# Reading an Antibody Interface on a DUF4926 Domain, Step by Step

Target: MKSIPLLTLVALTEDLPDHRLTRGQIGTVVEHLEREGEHALLVEFSDENGQTYAMVDIRPDQLMVLHRKTEAA
Starting binder, an antibody Fv with heavy chain H: and light chain L:, each numbered sequentially: VH: EVQLVESGPALVKPTQTLTLTCSFSGFSLSTSVTFDSWIRQPPGKALEWLALIVSRRSGDYITYSSSLKTRLTISKDTSKSQVVLTMTNMDPVDTATYYCARIPRDKGVPTNAFELWGRGTLVTVSS VL: QPVLTQPPSASGTPGQRVTISCSGSSSNIGAYSVSWYQQVPGTAPKLLIYGNNKRPSGVPDRFSGSKSATSASLAISGLQSEDEADYYCAASEDSSNLTTVFGGGTKLTVL

Backbone model:
């Protein structure tokens, strides 16, 4: 089951030290993967200049969806 | 079973451009994302990573060895399930076996974990 | 010089434990996980260890990996004649986990 849509902004809920990533870093979901019967998400992490510095397969339970409340007119 | 096969010329003259093709076959056609690299090895010497292409529907992401980036181009031919490496201005020191390799997509698997390799193809650059 | 430094050779006798070191820096081994490869002469490399200490399916548990600070180590226990091969460490480098650098390789001889 896919619970997080493509292009959704997500934050890490834990460190991923094998990838030099820390809790709270923000990435974009760029693909959905099926591995050994479990969902995984490919998350792309980019710096302030848009340069990608990591791309990692991450379980949905290691991510928090970021929401921005839209102000209606 | 996924198989990788490198193809290209066995002999290249100095200054020429080398084009190598990695062909993928076997069961994994359902995968929409691929992480593929080229790695070379001069005879009797160490492995040297050249490039990575991450092929995905939103567009390919590419990175190169910093020392060789001005000479390298990696691309994917989506219609043929092939990854192509081009290397310009070949020199006798570029004589090596060239391998293509794929990184499997397990949870949190590092992008330096090449589990699938082709058999390699020897490219000799004449003097 | 390779960015990751390995001894050029190592040796042991059958049944012994042998270790192969891989020395790097804070920008590679200190920041990213280490993989190890075995290469029998005339063949393509084979992944032995990833994520510092994890084995792919089919790799015997007598192969183990570890990392401390900016150095990594491959250990082979119960050494066998078929372990005679070249061994390479690898890690990502600098600000991106999408690059790879290899060590210079270690030729292991089983006496």

The target is a bacterial DUF4926 domain-containing protein. All structures and all outcomes here are computed, not measured, so whether any design really binds is unknown.

The heavy chain of the starting design faces target strands rich in acidic residues. H:R56 pairs with target E44, H:R57 with E31 and H:R105 with D57, while H:F35 and H:V54 rest against the nonpolar M55. The light chain covers the loop D18, H19 and R20, and its third CDR loop runs along Y53, A54 and M55. Each step tests mutations on the best design so far.

## Step 1

Do H:F35Y, H:R57L, H:D106N and L:Y32H together disrupt the binder's association with the target?

Result: Yes, association is predicted to be strongly disrupted, and the starting design stays the best so far. In it, H:F35 sits against L42 and M55, H:R57 forms a salt bridge with E31, L:Y32 covers H19 and R20, and H:D106 only grazes R35. The variant has no reliable modelled placement, so its new contacts cannot be read. Leucine cannot pair with E31's charge, which may contribute, but four changes share the loss.

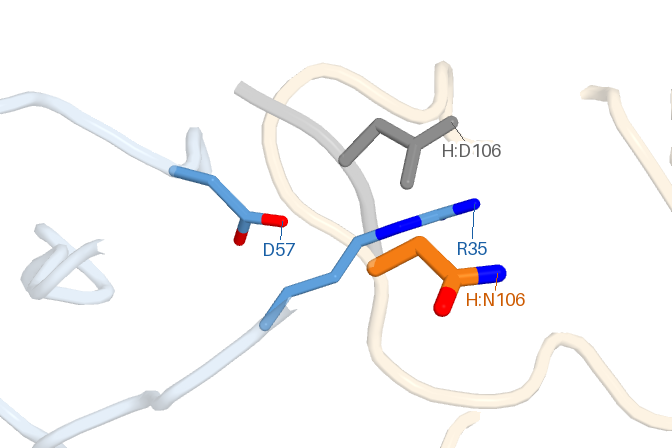
Close-up of H:D106N near target R35 and D57, with the old side chain gray, the new one orange and the target's residues blue. These views use one predicted model apiece and draw its polar contacts as dashes; the text goes by what most predictions agree on, which may be fewer bonds.

## Step 2

Would the variant with H:V109S and L:Y32W outcompete the best design so far for the target?

Result: No, it would plausibly lose by a plain margin, and neither mutation is kept. L:Y32 lies over H19 and R20; W32 keeps only R20. Nearby, L:S33 loses its contacts with D18, and H:R56 loses M55. H:S109 merely skims R35, where V109 had no steady contact. Tryptophan's larger ring system may fit this loop less well than tyrosine's.

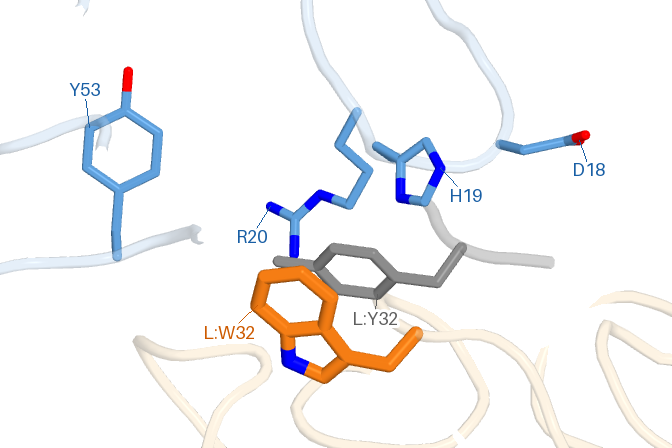
Close-up of L:Y32W with target D18, H19, R20 and Y53.

## Step 3

Is the interaction with the target likely to be reinforced by H:P110T and L:N97M?

Result: No, it is likely undermined, plainly so, and the best design so far is unchanged. L:N97 hydrogen-bonds to H19, shares a backbone-to-backbone hydrogen bond with Y53 and rests against A54. H:P110 is only at the edge of H19. The variant's pose is too uncertain to show what replaces these contacts. Methionine lacks asparagine's polar amide, a possible reason for the loss.

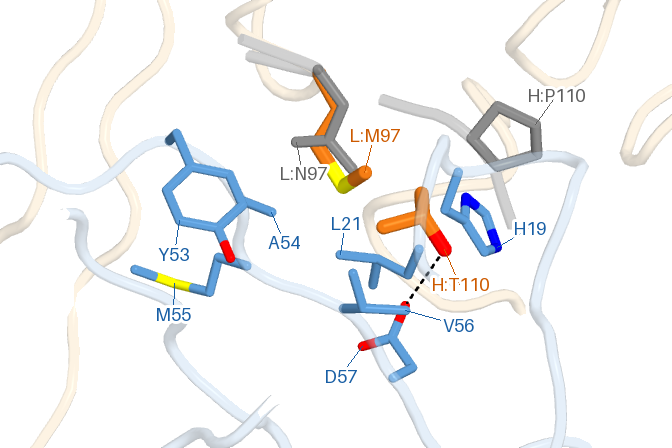
Close-up of L:N97M and H:P110T, with target H19, L21, Y53, A54, M55, V56 and D57.

## Step 4

Does combining H:D106L, L:Y32F, L:G51V and L:L98Y disrupt the binder's association with the target?

Result: Yes, association is predicted to be severely disrupted, so none of the four is kept. L:L98 sits against M55 and L:Y32 against H19 and R20, while H:D106 and L:G51 are marginal neighbors of R35 and D18. No trustworthy pose emerges for the variant. Tyrosine at L:98 is bulkier and more polar than leucine, which may suit M55 poorly, but the step cannot single it out.

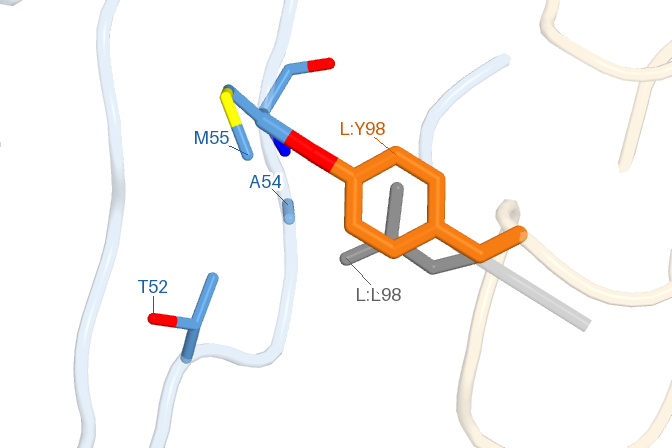
Close-up of L:L98Y with target T52, A54 and M55.

## Step 5

Would the variant with H:R56K and H:D106E outcompete the best design so far for the target?

Result: Plausibly not; the two look evenly matched in the prediction, and the mutations are not carried forward. H:R56 has a salt bridge with E44 and contact with M55. K56 loses the salt bridge but lies along V30, E31 and M55. H:E106 has no steady contact, little change from D106's faint touch on R35. The added packing may offset the lost charge pair.

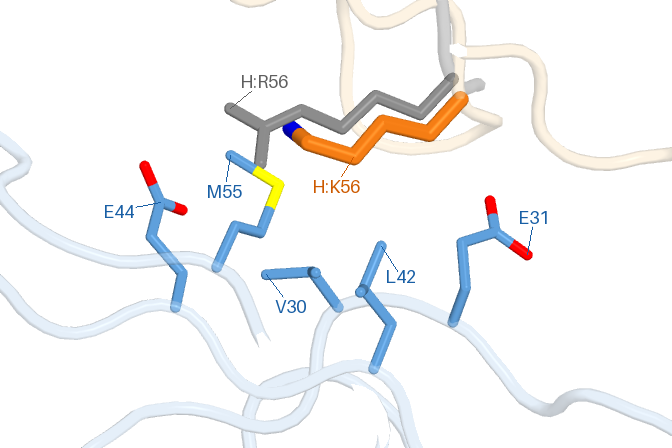
Close-up of H:R56K with target V30, E31, L42, E44 and M55.

## Step 6

Is the interaction with the target likely to be reinforced by L:S33A and L:D94G?

Result: Yes, it is likely reinforced, by a plain margin, and both mutations join the best design so far. Yet the listed contacts stay the same: position 33 keeps its backbone-to-backbone hydrogen bond and packing with D18, and position 94 keeps its backbone hydrogen bond to R20. Those bonds do not need the original side chains, which explains why they survive but not why the design improves.

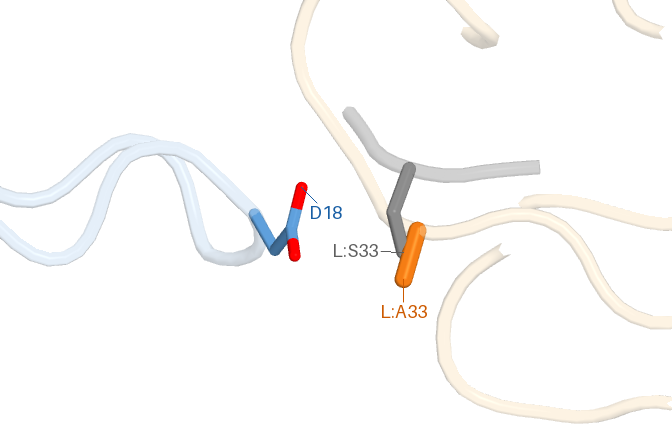
Close-up of L:S33A with target D18.

## Step 7

Do H:T31D, H:V33L, H:V109P and L:N52F disrupt the binder's association with the target?

Result: Yes, association is predicted to be plainly disrupted, and the four are dropped. H:L33 keeps V33's neighbors E31, L33 and L42, and H:P109 gains H19 and V56. H:D31 loses T31's slight touch on L33. L:N52 hydrogen-bonds to D18, whereas F52 only brushes it, and H:R57 loses its backbone hydrogen bond to E31. Phenylalanine's nonpolar side chain cannot replace the bond to D18, a likely but unproven factor.

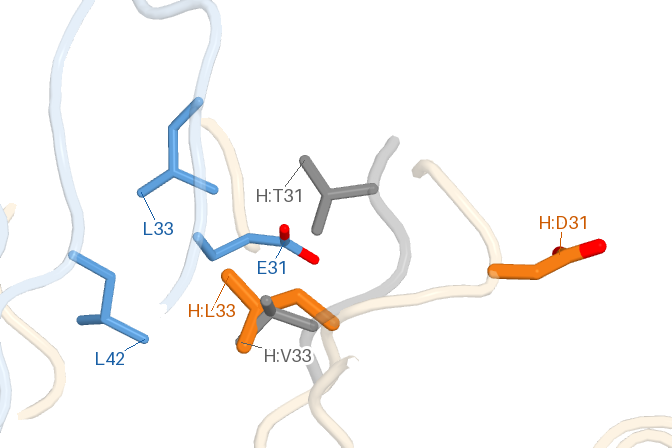
Close-up of H:V33L and H:T31D with target E31, L33 and L42.

## Step 8

Would the variant with H:Y61N and H:G108K outcompete the best design so far for the target?

Result: Yes, plausibly it would, by a plain margin, and both mutations are carried forward. H:Y61 lies against T52 and M55; N61 hydrogen-bonds to T52 and still meets M55. H:G108 hardly reaches R35, while K108 settles against E36. L:L98 also gains T52. Lysine's positive charge plausibly suits this acidic patch, though the step does not separate the two mutations.

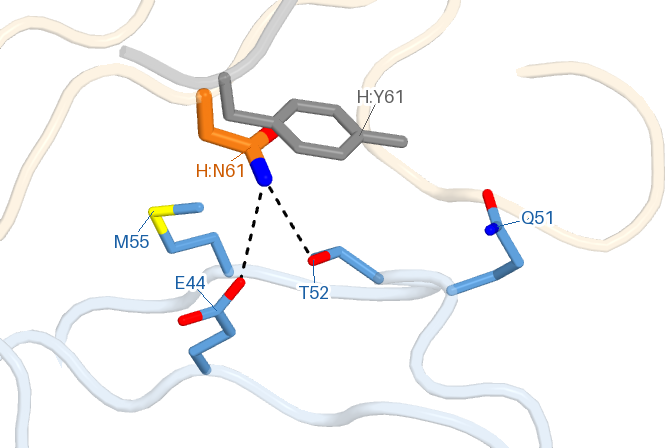
Close-up of H:Y61N with target E44, Q51, T52 and M55.

## Step 9

Is the interaction with the target likely to be reinforced by H:V54F, H:R56H, H:K107Q and L:S96F?

Result: No, it is likely badly undermined, and the best design so far stands. There, H:V54 meets M55, H:R56 spans V30, E31 and M55 and pairs with E44, L:S96 rests on Y53, and H:K107 is just within reach of R35. The variant has no dependable pose. Phenylalanine is much larger than valine or serine, so crowding is a reasonable suspicion, not a finding.

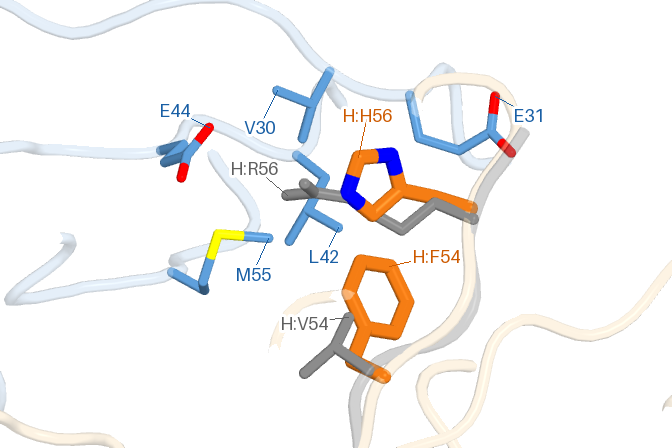
Close-up of H:R56H and H:V54F with target V30, E31, L42, E44 and M55.

## Step 10

Do H:N61Q, H:K107L, L:Y32A and L:S96Y disrupt the binder's association with the target?

Result: Yes, association is predicted to be heavily disrupted, and nothing is kept. Yet contacts are gained: L:Y96 hydrogen-bonds to D47 and covers Q51, T52 and Y53, and H:L107 meets E34 and R35. H:Q61 keeps its bond to T52 but loses M55. L:A32 gives up tyrosine's cover of H19 and R20, and the whole pose shifts, costing H:R57 its backbone bond to E31. Losing the aromatic ring at L:32 may matter; new contacts alone do not secure a better prediction.

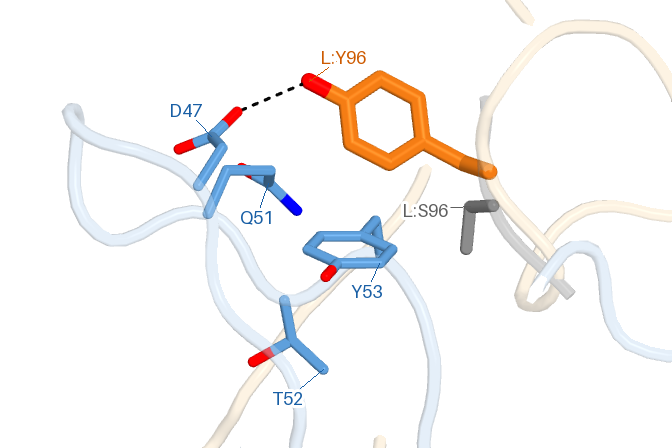
Close-up of L:S96Y with target D47, Q51, T52 and Y53.

## Step 11

Would the variant with H:R56F, H:V109I, L:A31D and L:N53D outcompete the best design so far for the target?

Result: Yes, plausibly it would, by a plain margin, and all four mutations are carried forward. H:F56 gives up the salt bridge with E44 but covers V30, E31, L42 and M55. L:D31 keeps A31's contact with R20 and adds a salt bridge. Positions H:109 and L:53 have no steady target contact before or after. Opposite charges at L:D31 and R20 offer a sensible partial explanation, but credit stays shared.

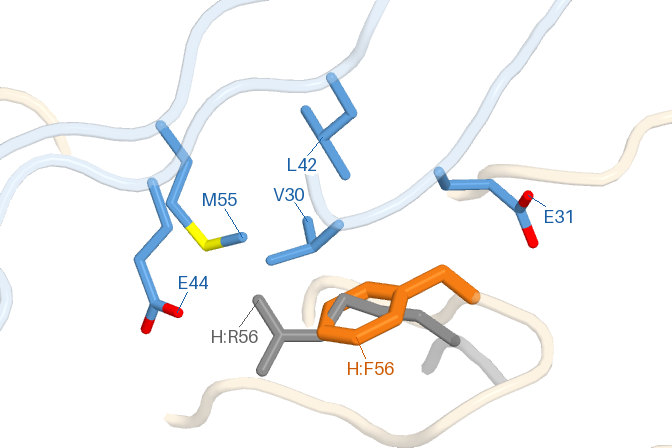
Close-up of H:R56F with target V30, E31, L42, E44 and M55.

## Step 12

Is the interaction with the target likely to be reinforced by L:S96D and L:L98I?

Result: No, it is likely greatly undermined, and the best design so far is retained. L:S96 sits on Y53 and L:L98 on M55; the variant's own placement is unreliable. Isoleucine is still nonpolar, so the loss is not simply about greasiness at L:98. The new charge at L:96 may be unwelcome beside Y53, but the pair is tested only together.

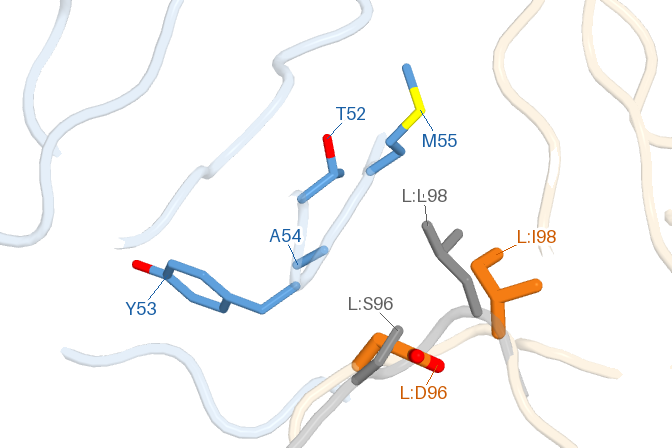
Close-up of L:L98I and L:S96D, laid onto the earlier design's pose, with target T52, Y53, A54 and M55.

## Step 13

Do H:S32Y, H:D106T, L:D31I and L:L98F disrupt the binder's association with the target?

Result: Yes, association is predicted to be profoundly disrupted, and all four are rejected. H:S32 hydrogen-bonds to the backbone of H32, L:D31 pairs with R20, L:L98 contacts M55, and H:D106 sits loosely near R35 and E36. The variant yields no pose worth interpreting. Isoleucine cannot form the charge pair with R20, one plausible cost among several.

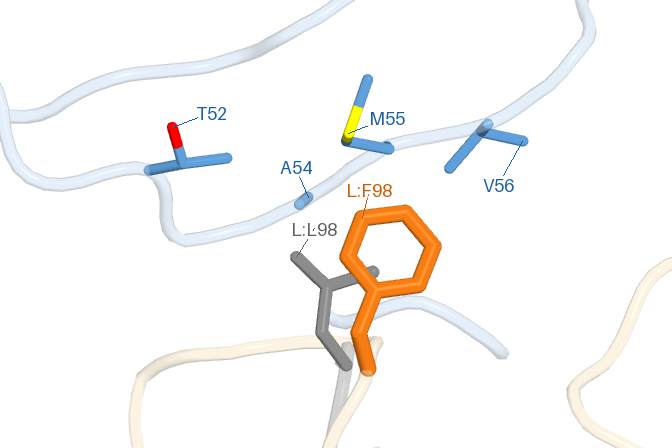
Close-up of L:L98F, laid onto the earlier design's pose, with target T52, A54, M55 and V56.

## Step 14

Would the variant with L:G94K and L:L98D outcompete the best design so far for the target?

Result: No, plausibly it would lose by a wide margin, so both positions keep their residues. L:G94 lies lightly beside R20, and L:L98 rests on M55. The variant's contacts cannot be modelled with confidence. Charge is the likely problem: lysine would approach the like-charged R20, and aspartate would face the nonpolar M55.

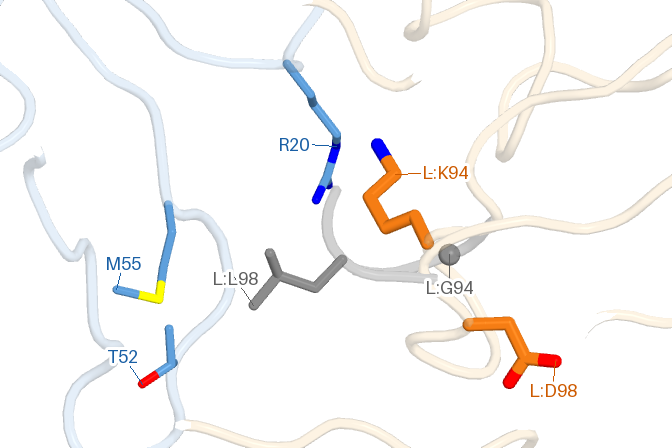
Close-up of L:G94K and L:L98D, laid onto the earlier design's pose, with target R20, T52 and M55.

## Step 15

Is the interaction with the target likely to be reinforced by L:S95M and L:N97K?

Result: No, it is likely deeply undermined, and the best design so far holds. L:N97 bonds to H19, Y53 and the backbone of M55, and also touches A54; L:S95 is a light neighbor of R20 and Y53. No firm pose shows what the new side chains do. Lysine is longer than asparagine and charged, so it probably cannot stand in for it here.

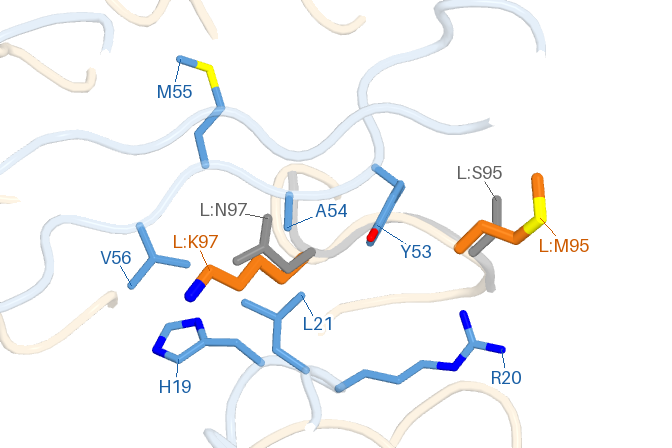
Close-up of L:N97K and L:S95M, laid onto the earlier design's pose, with target H19, R20, L21, Y53, A54, M55 and V56.

## Step 16

Do L:D31Y and L:S96M disrupt the binder's association with the target?

Result: Yes, association is predicted to be markedly disrupted, far beyond a slight loss, and neither is adopted. L:Y31 still lies against R20 but loses D31's salt bridge. L:M96 keeps S96's contact with Y53. The missing charge pair is the clearest visible change, though methionine's extra size may also count.

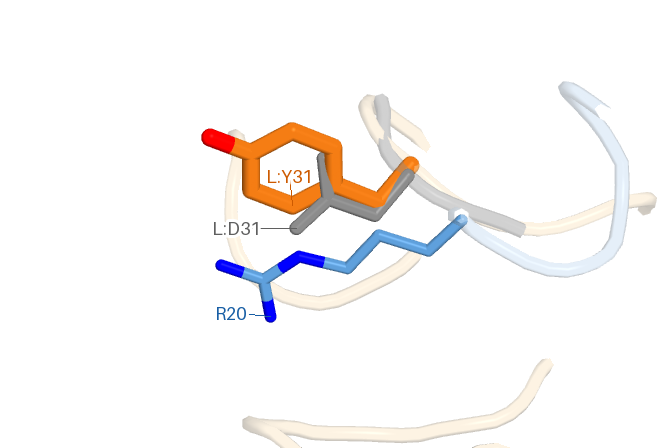
Close-up of L:D31Y with target R20.

## Step 17

Would the variant with H:R105E and L:S96L outcompete the best design so far for the target?

Result: No, plausibly it would lose by a large margin, and both mutations are discarded. H:R105 forms a salt bridge with D57; E105 loses it and makes only a passing touch on L33. L:L96 still meets Y53, and L:K67 gains a salt bridge with D18, but H:F56 loses L42 and H:K108 loses E38. Placing a negative charge near the negative D57 is a likely cause.

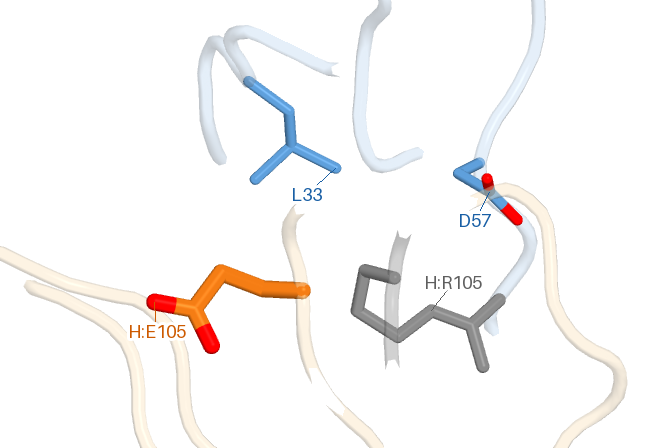
Close-up of H:R105E with target L33 and D57.

## The best design overall

The overall best is the design from step 11, predicted to be far better than the start. It carries H:R56F, H:Y61N, H:G108K, H:V109I, L:A31D, L:S33A, L:N53D and L:D94G.

Final binder: VH: EVQLVESGPALVKPTQTLTLTCSFSGFSLSTSVTFDSWIRQPPGKALEWLALIVSFRSGDNITYSSSLKTRLTISKDTSKSQVVLTMTNMDPVDTATYYCARIPRDKKIPTNAFELWGRGTLVTVSS VL: QPVLTQPPSASGTPGQRVTISCSGSSSNIGDYAVSWYQQVPGTAPKLLIYGNDKRPSGVPDRFSGSKSATSASLAISGLQSEDEADYYCAASEGSSNLTTVFGGGTKLTVL

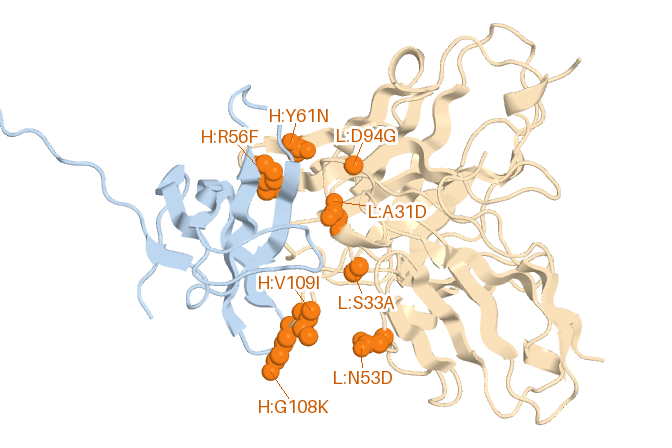
The whole final complex, with the target pale blue, the binder pale orange and the side chains that differ from the start shown as orange spheres.

## What this target wants from a binder

The predictions favor matching charge. Near R20, an acid at L:31 fits, while isoleucine and tyrosine there appear only in losing variants. Near D57, H:105 favors a positive charge, and lysine at H:108 suits the acidic strands.

Around M55, they favor nonpolar side chains of the right size: leucine at L:98, where Y, I, F and D all appear in heavy losses, and valine at H:54. At H:56, phenylalanine belongs to a winning set and lysine to an even match, so the salt bridge with E44 seems dispensable.

Some positions look exacting. L:32 favors tyrosine over H, W, F or A; L:97 favors asparagine over M or K; and L:96 favors small serine over F, Y, D, M or L. Asparagine at H:61 and L:52 supplies hydrogen bonds to T52 and D18.

What to avoid is bulk at L:96, charge against M55 and like charges facing R20 or D57. Since every step combines mutations, these remain patterns, not proof for any single residue.